# Refining an antibody against an archaeal DUF86 protein

The starting design was an antibody Fv modelled against the helices and loops of a DUF86 domain-containing protein from a Methanosarcinales archaeon. All structures and binding outcomes described here were computed, and none was measured.

Target sequence: MENDYFRKSVEFLERGKKEYEDGIKERDTIKIREGCEKIFHSFVELSNGILREHGIQLPTNHKERSKVLDTFGLDTTYDWIKERLHDTCYYGEVIDTKWLKKAIDTVEEEINRWRSR

Starting design: VH: DVQLQESGPSLVKPSQTLSLTCSVTGDSIFFNSWSWIRKFPGNRLEYMGYVGFEDNTNYNPSLKSRISITRDTSKNQYYLDLNSVTTEDTATYYCANLALDYWGQGTLVTVSA VL: DIVLTQSPATLSVTPGNSVSLSCRASQSVSMDLHWYQQKSHESPRLLIKYISQRESGIPSRFRGRGRGTRFRLSINSVETEDFGMYFCQQDRNGSYTFGGGTKLEIK

Structure prediction before any mutation:
Amino acid sequence: MENDYFRKSVEFLERGKKEYEDGIKERDTIKIREGCEKIFHSFVELSNGILREHGIQLPTNHKERSKVLDTFGLDTTYDWIKERLHDTCYYGEVIDTKWLKKAIDTVEEEINRWRSR
Amino acid sequence: DVQLQESGPSLVKPSQTLSLTCSVTGDSIFFNSWSWIRKFPGNRLEYMGYVGFEDNTNYNPSLKSRISITRDTSKNQYYLDLNSVTTEDTATYYCANLALDYWGQGTLVTVSA
Amino acid sequence: DIVLTQSPATLSVTPGNSVSLSCRASQSVSMDLHWYQQKSHESPRLLIKYISQRESGIPSRFRGRGRGTRFRLSINSVETEDFGMYFCQQDRNGSYTFGGGTKLEIK
């Protein structure tokens, strides 16, 4: 049975994807940006689940999180996802649906990979 | 599914402005970012810049004093204007999306007197 | 600016043999390294995205590998349709550059 962080990661992903998709359909940039941020947080929760499973103290900032995720080969992926969903979409308001879909798919693929262990 | 098509003059005189249009079909350009790339004789590719949501632009620094990329969402088109061209601007010009996985067929623009 | 250096500039090969093309970045590009093929009179065609992910319809003989600043494109058992130009490209942090290209030609 997966820990609470893995369950939360799926919940954030599902809500974030729906909000993102609704925002595209409605041409509502606030919904799109909020969707991006929730999807980013789904990966943060995934990483919390991995770290907790291995007895590692949860990081309190992005730099520390990237550093500890190196142990799992996820530091580059985390940095890339953060740049696209958090830094660029949510804060930077740069919206490109093809470009964002790749980031969303990557988050979903990683969640599915770790859940199917 | 998404198709891009360049159009514009094939011959431009030095010191003039090179102006090209990219027509996009199969998707709206409203939220996406759209690129111009050129290939010089000798097969060197140069990314020129993009225009995106709310007309935000990102230009290659080597071109920023001469380049303008704009869009018209009602026509689903975006445009390249390159000012003060020289013979060194002779190239095949491509439009493409930001991810560079959809490309137009390219249009050769020759700059000569 | 992130400079991408491709080598060799030209690679001559007999069909059926395998080749490996190199791309080196002047600084890390994270996952943002992609490979394109361009044949004469055609637009560039995306082959490999994000280091190693084949685009839909790309034959399995094309494989991408790499990490950080060092990347390779392998073509196993080169076919006559594979001859042309190959470019690496990066789009890290809004910086978009291409490598100088490798020409793959028949020996």

With each chain numbered sequentially, heavy-chain F30, F31 and F53 lay against a target patch comprising R27, T29, I32 and I95. Heavy-chain N32 and S33 met target D96 and T97, while heavy-chain D101 formed a salt bridge with target K98. The light chain covered target W80, E83, R84 and K102.

## Trial 1

Heavy-chain F31R+S33D+D101M with light-chain N93Y had a strongly negative predicted effect. The variant could not be placed reliably, so its contacts were unknown. Possible costs included losing the heavy-chain F31 ring and the salt bridge to target K98, and bringing an acid near target D96.

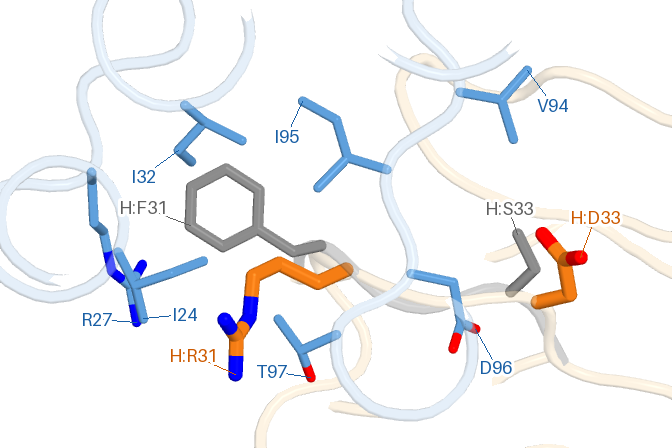
Heavy-chain F31R+S33D is laid onto the earlier pose near target R27, I95 and D96, with old side chains gray, new ones orange and target residues blue. Throughout, dashed lines are the polar contacts of just the one model drawn; a bond that most other predictions lack is treated as absent in the text.

## Trial 2

With heavy-chain N32I+S33N+D101T and light-chain Y50V, the modelled interaction got weaker, and the starting sequence remained the working design. No dependable structure emerged. Light-chain Y50 had touched target W80, R84 and K102, a spread that valine probably could not cover, although the other swaps may have mattered as much.

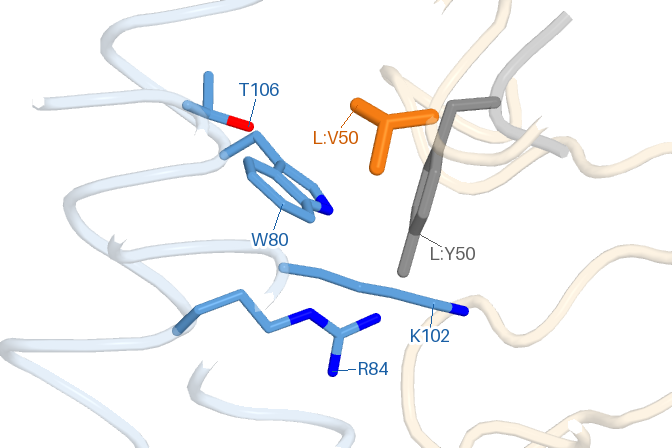
Light-chain Y50V is shown with target W80, R84 and K102.

## Trial 3

The predicted effect of heavy-chain N32R+N56K with light-chain M31L+G94M was positive, and this became the working design. Heavy-chain R32 traded hydrogen bonds to target T97 for a salt bridge with D96, despite approaching the target's positive K98. Light-chain L31 kept target W80 and added T76.

Two previously idle positions also joined in: heavy-chain K56 paired with target E93, and light-chain M94 reached target T88 and W99. The wider footprint plausibly helped, but no swap was tested alone.

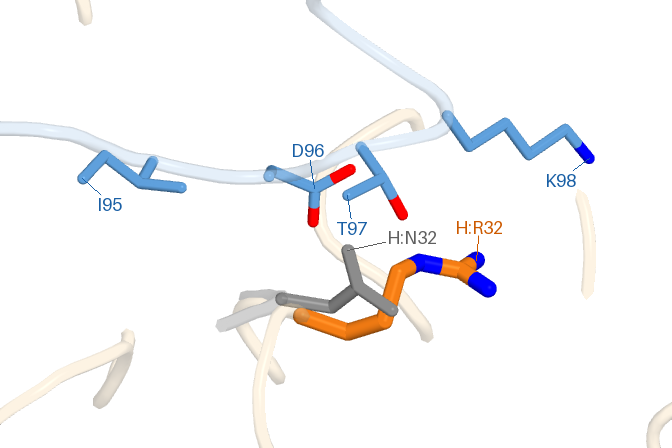
Heavy-chain N32R appears beside target D96, T97 and K98.

## Trial 4

Heavy-chain F30Y+F31L+L98G made the modelled interaction much stronger, and all three swaps were kept. In the heavy chain, Y30 stayed against target R27, while L31 gave up target R27 and I32 but retained I24 and a backbone hydrogen bond to T97.

Heavy-chain G98 only grazed target W99, yet heavy-chain S33 and Y50 now met that tryptophan. Removing the leucine side chain may have let its neighbours settle closer, outweighing a lost salt bridge to target E93.

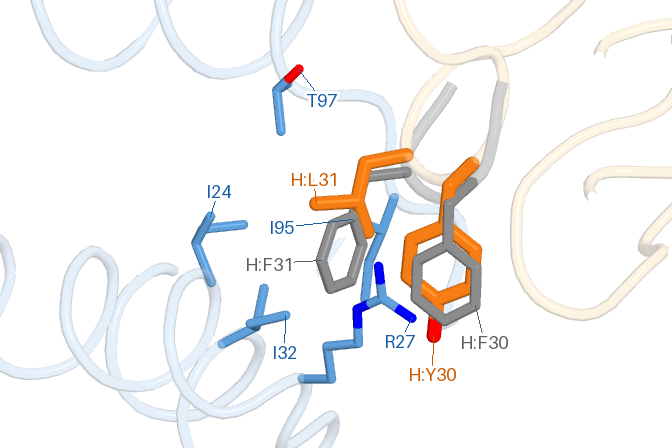
Heavy-chain F30Y+F31L is drawn with target I24, R27 and T97.

## Trial 5

Heavy-chain Y30W+L31I weakened the modelled interaction and was dropped. The tryptophan added target I24, while the isoleucine moved from I24 to target I95. Heavy-chain S33 and Y50 both lost target W99, suggesting that the altered loop disturbed the fit nearby.

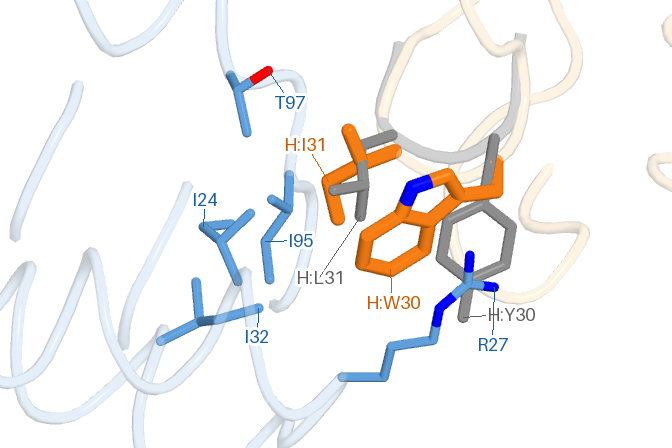
Heavy-chain Y30W+L31I is shown among target I24, R27, I95 and T97.

## Trial 6

For heavy-chain L31Y+Y50T with light-chain N93R+Y96L, the predicted effect was sharply negative. The complex was too uncertain to read. Tyrosine may have been too large for the leucine's place beside target I24 and T97, and heavy-chain Y50T removed a ring that had touched target W99.

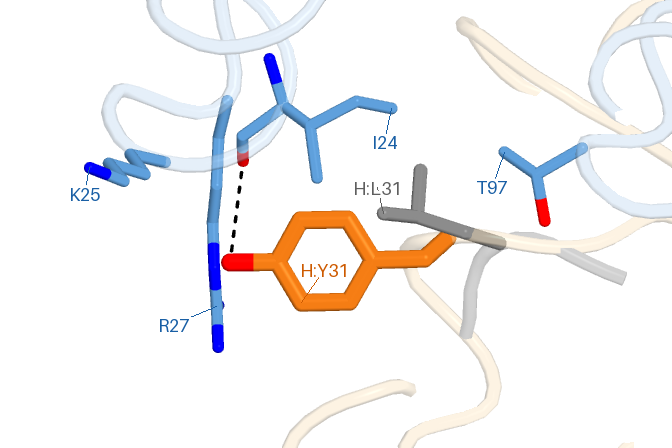
Heavy-chain L31Y appears with target I24, R27 and T97.

## Trial 7

The modelled interaction became far weaker with heavy-chain L31R+S33K+G98W and light-chain Y50D, leaving the working design unchanged. No trustworthy arrangement was found. Three larger heavy-chain residues may have crowded the interface, while aspartate was probably a poor substitute for the ring against target W80.

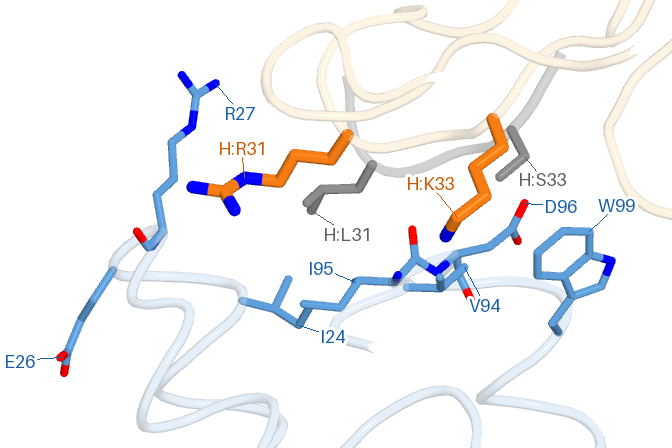
Heavy-chain L31R+S33K is overlaid on the earlier pose near target I24, R27, D96 and W99.

## Trial 8

Heavy-chain S33T with light-chain D32S had a large positive predicted effect, and the pair entered the working design. Threonine kept the backbone hydrogen bond to target D96 and added another through its side chain. Serine preserved a hydrogen bond to target W80 and removed a negative charge near target E83, at the price of a salt bridge to R84.

Elsewhere, light-chain D91 gained a backbone hydrogen bond to target R84, and heavy-chain K56 regained its salt bridge with target E93. Better hydrogen bonding, reduced repulsion or both could explain the gain.

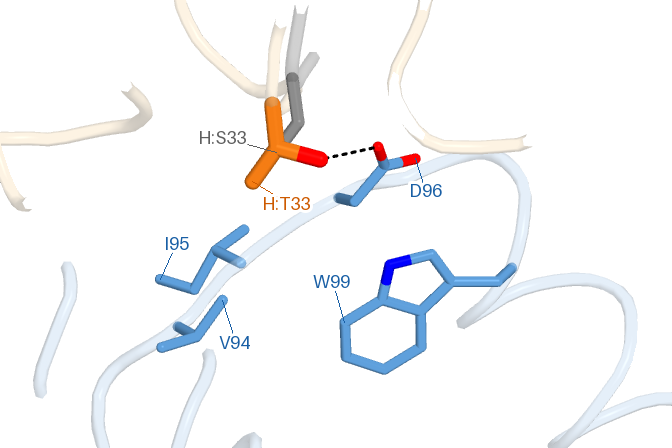
Heavy-chain S33T is drawn beside target V94, D96 and W99.

## Trial 9

Heavy-chain E54N+A99E with light-chain S30T left the modelled interaction essentially unchanged and was not adopted. The asparagine removed a like charge near target E93, the glutamate rested against target K98 and W99, and the threonine kept serine's contacts with target D79 and W80. These changes looked helpful, and the contacts did not explain why no gain followed.

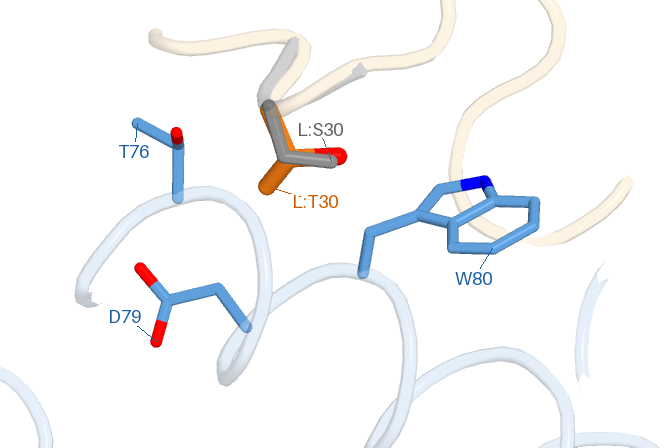
Light-chain S30T is shown with target T76, D79 and W80.

## Trial 10

Heavy-chain R32M+K56F+D101N with light-chain L31F greatly weakened the modelled interaction. Although the new contacts could not be established, the swaps removed the charged partners of target E93 and K98, which was a likely cost.

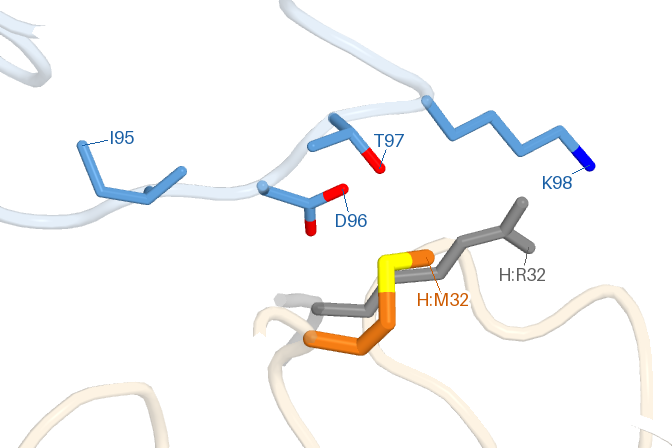
Heavy-chain R32M appears near target D96, T97 and K98.

## Trial 11

Pairing heavy-chain A99E with light-chain Q53E gave a negative predicted effect. Heavy-chain E99 hydrogen-bonded to the backbone of target W99, and light-chain E53 turned a hydrogen bond with target K102 into a salt bridge. However, light-chain D91 lost its backbone bond to target R84. The new bonds may also have failed to repay the cost of stripping water from two acids.

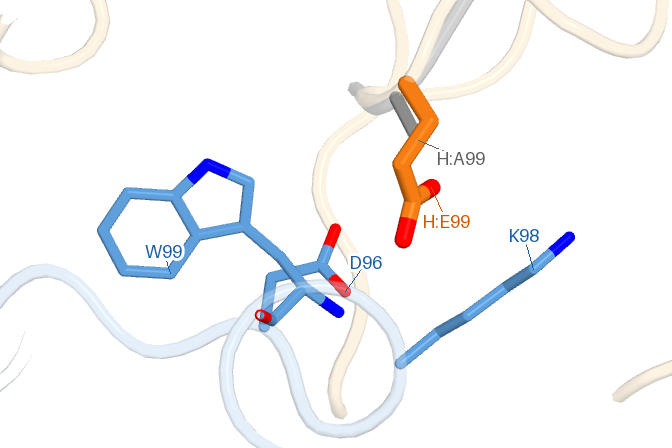
Heavy-chain A99E is drawn with target D96, K98 and W99.

## Trial 12

With heavy-chain E54L+D101N and light-chain L31K, the predicted effect was strongly negative. The binder's position was left in doubt. Target K98 again lost its acidic partner, and lysine may have suited the surface at target T76 and W80 less well than nonpolar leucine.

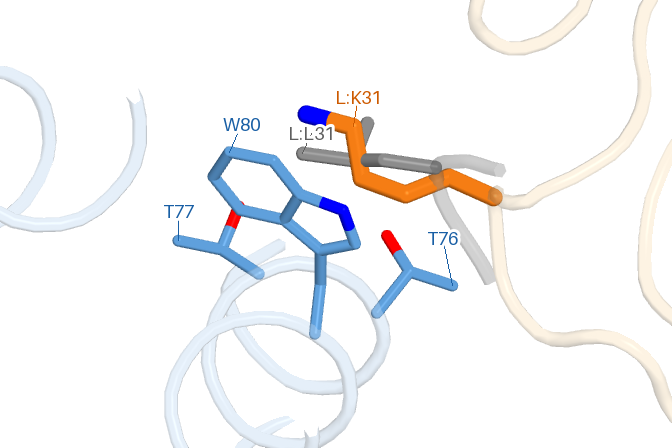
Light-chain L31K is shown beside target T76, T77 and W80.

## Trial 13

Heavy-chain L31I+Y102V with light-chain S30D produced a weaker modelled interaction. Isoleucine, which branches close to the backbone, still touched target I24 and T97 but here lost the backbone bond to T97. The aspartate sat near target D79 and probably repelled it. Heavy-chain position 102 remained marginal to the interface.

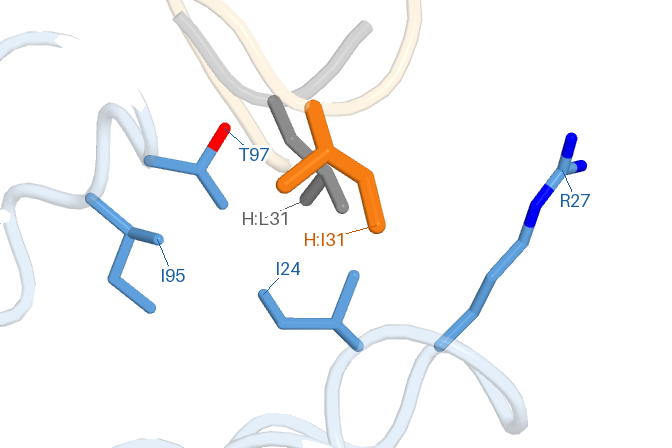
Heavy-chain L31I appears with target I24, I95 and T97.

## Trial 14

The modelled interaction got much weaker with heavy-chain R32Y and light-chain S30D+L31Y. Heavy-chain Y32 lost arginine's hydrogen bond to target T97, and light-chain D30 again faced target D79. A new hydrogen bond from light-chain Y31 to target T77 apparently did not compensate.

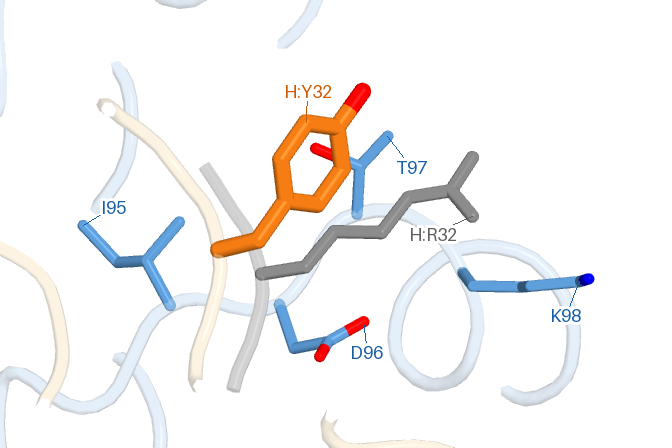
Heavy-chain R32Y is drawn near target D96, T97 and K98.

## Trial 15

Heavy-chain Y30W with light-chain S30Y+D91V had a negative predicted effect and was set aside. The tryptophan stayed against target R27, and the tyrosine added target E83. Valine lost both the salt bridge and the backbone hydrogen bond to target R84, the most plausible cause of the decline.

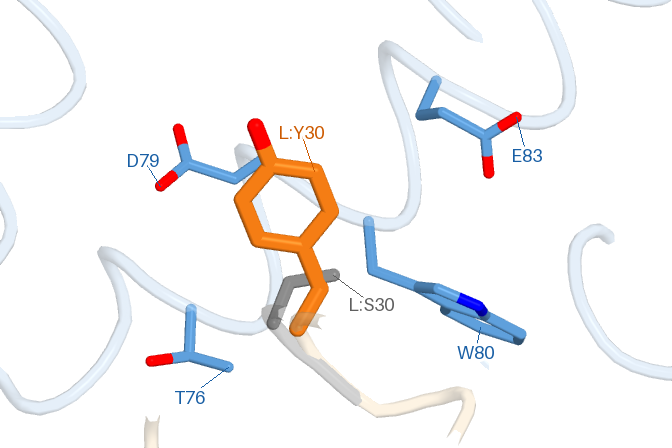
Light-chain S30Y is shown with target D79, W80 and E83.

## What the target wants from a binder

The best design came from trial 8, and its predicted interaction was far stronger than that of the start. It carried heavy-chain F30Y+F31L+N32R+S33T+N56K+L98G and light-chain M31L+D32S+G94M, and its interface was modelled with confidence.

Final design: VH: DVQLQESGPSLVKPSQTLSLTCSVTGDSIYLRTWSWIRKFPGNRLEYMGYVGFEDKTNYNPSLKSRISITRDTSKNQYYLDLNSVTTEDTATYYCANGALDYWGQGTLVTVSA VL: DIVLTQSPATLSVTPGNSVSLSCRASQSVSLSLHWYQQKSHESPRLLIKYISQRESGIPSRFRGRGRGTRFRLSINSVETEDFGMYFCQQDRNMSYTFGGGTKLEIK

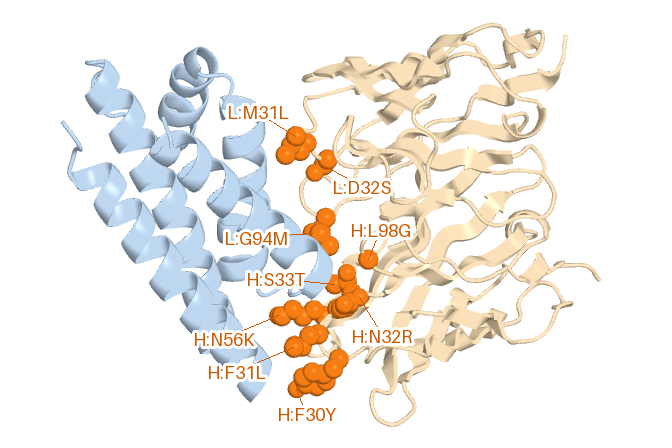
The whole final complex shows the target in pale blue and the binder in pale orange, with side chains changed from the start as orange spheres.

In the heavy chain, the predictions favored a close fit along target residues 93 to 99. That meant leucine at 31 with a backbone bond to target T97, hydrogen-bonding arginine and threonine at 32 and 33, and glycine at 98. Aromatic heavy-chain Y30 and F53 covered target R27, T29 and I95, while heavy-chain K56 and D101 supplied opposite charges for target E93 and K98.

In the light chain, they favored nonpolar L31, small polar S32 and aromatic Y50 around target W80, acidic D91 facing target R84, and flexible, hydrophobic M94 against target V94 and W99.

The predictions went against variants that replaced heavy-chain D101, put an acid beside target D79, placed tryptophan at heavy-chain position 30, or replaced the leucine at position 31 of either chain. Because the swaps always came in groups, these preferences describe combinations more securely than single residues.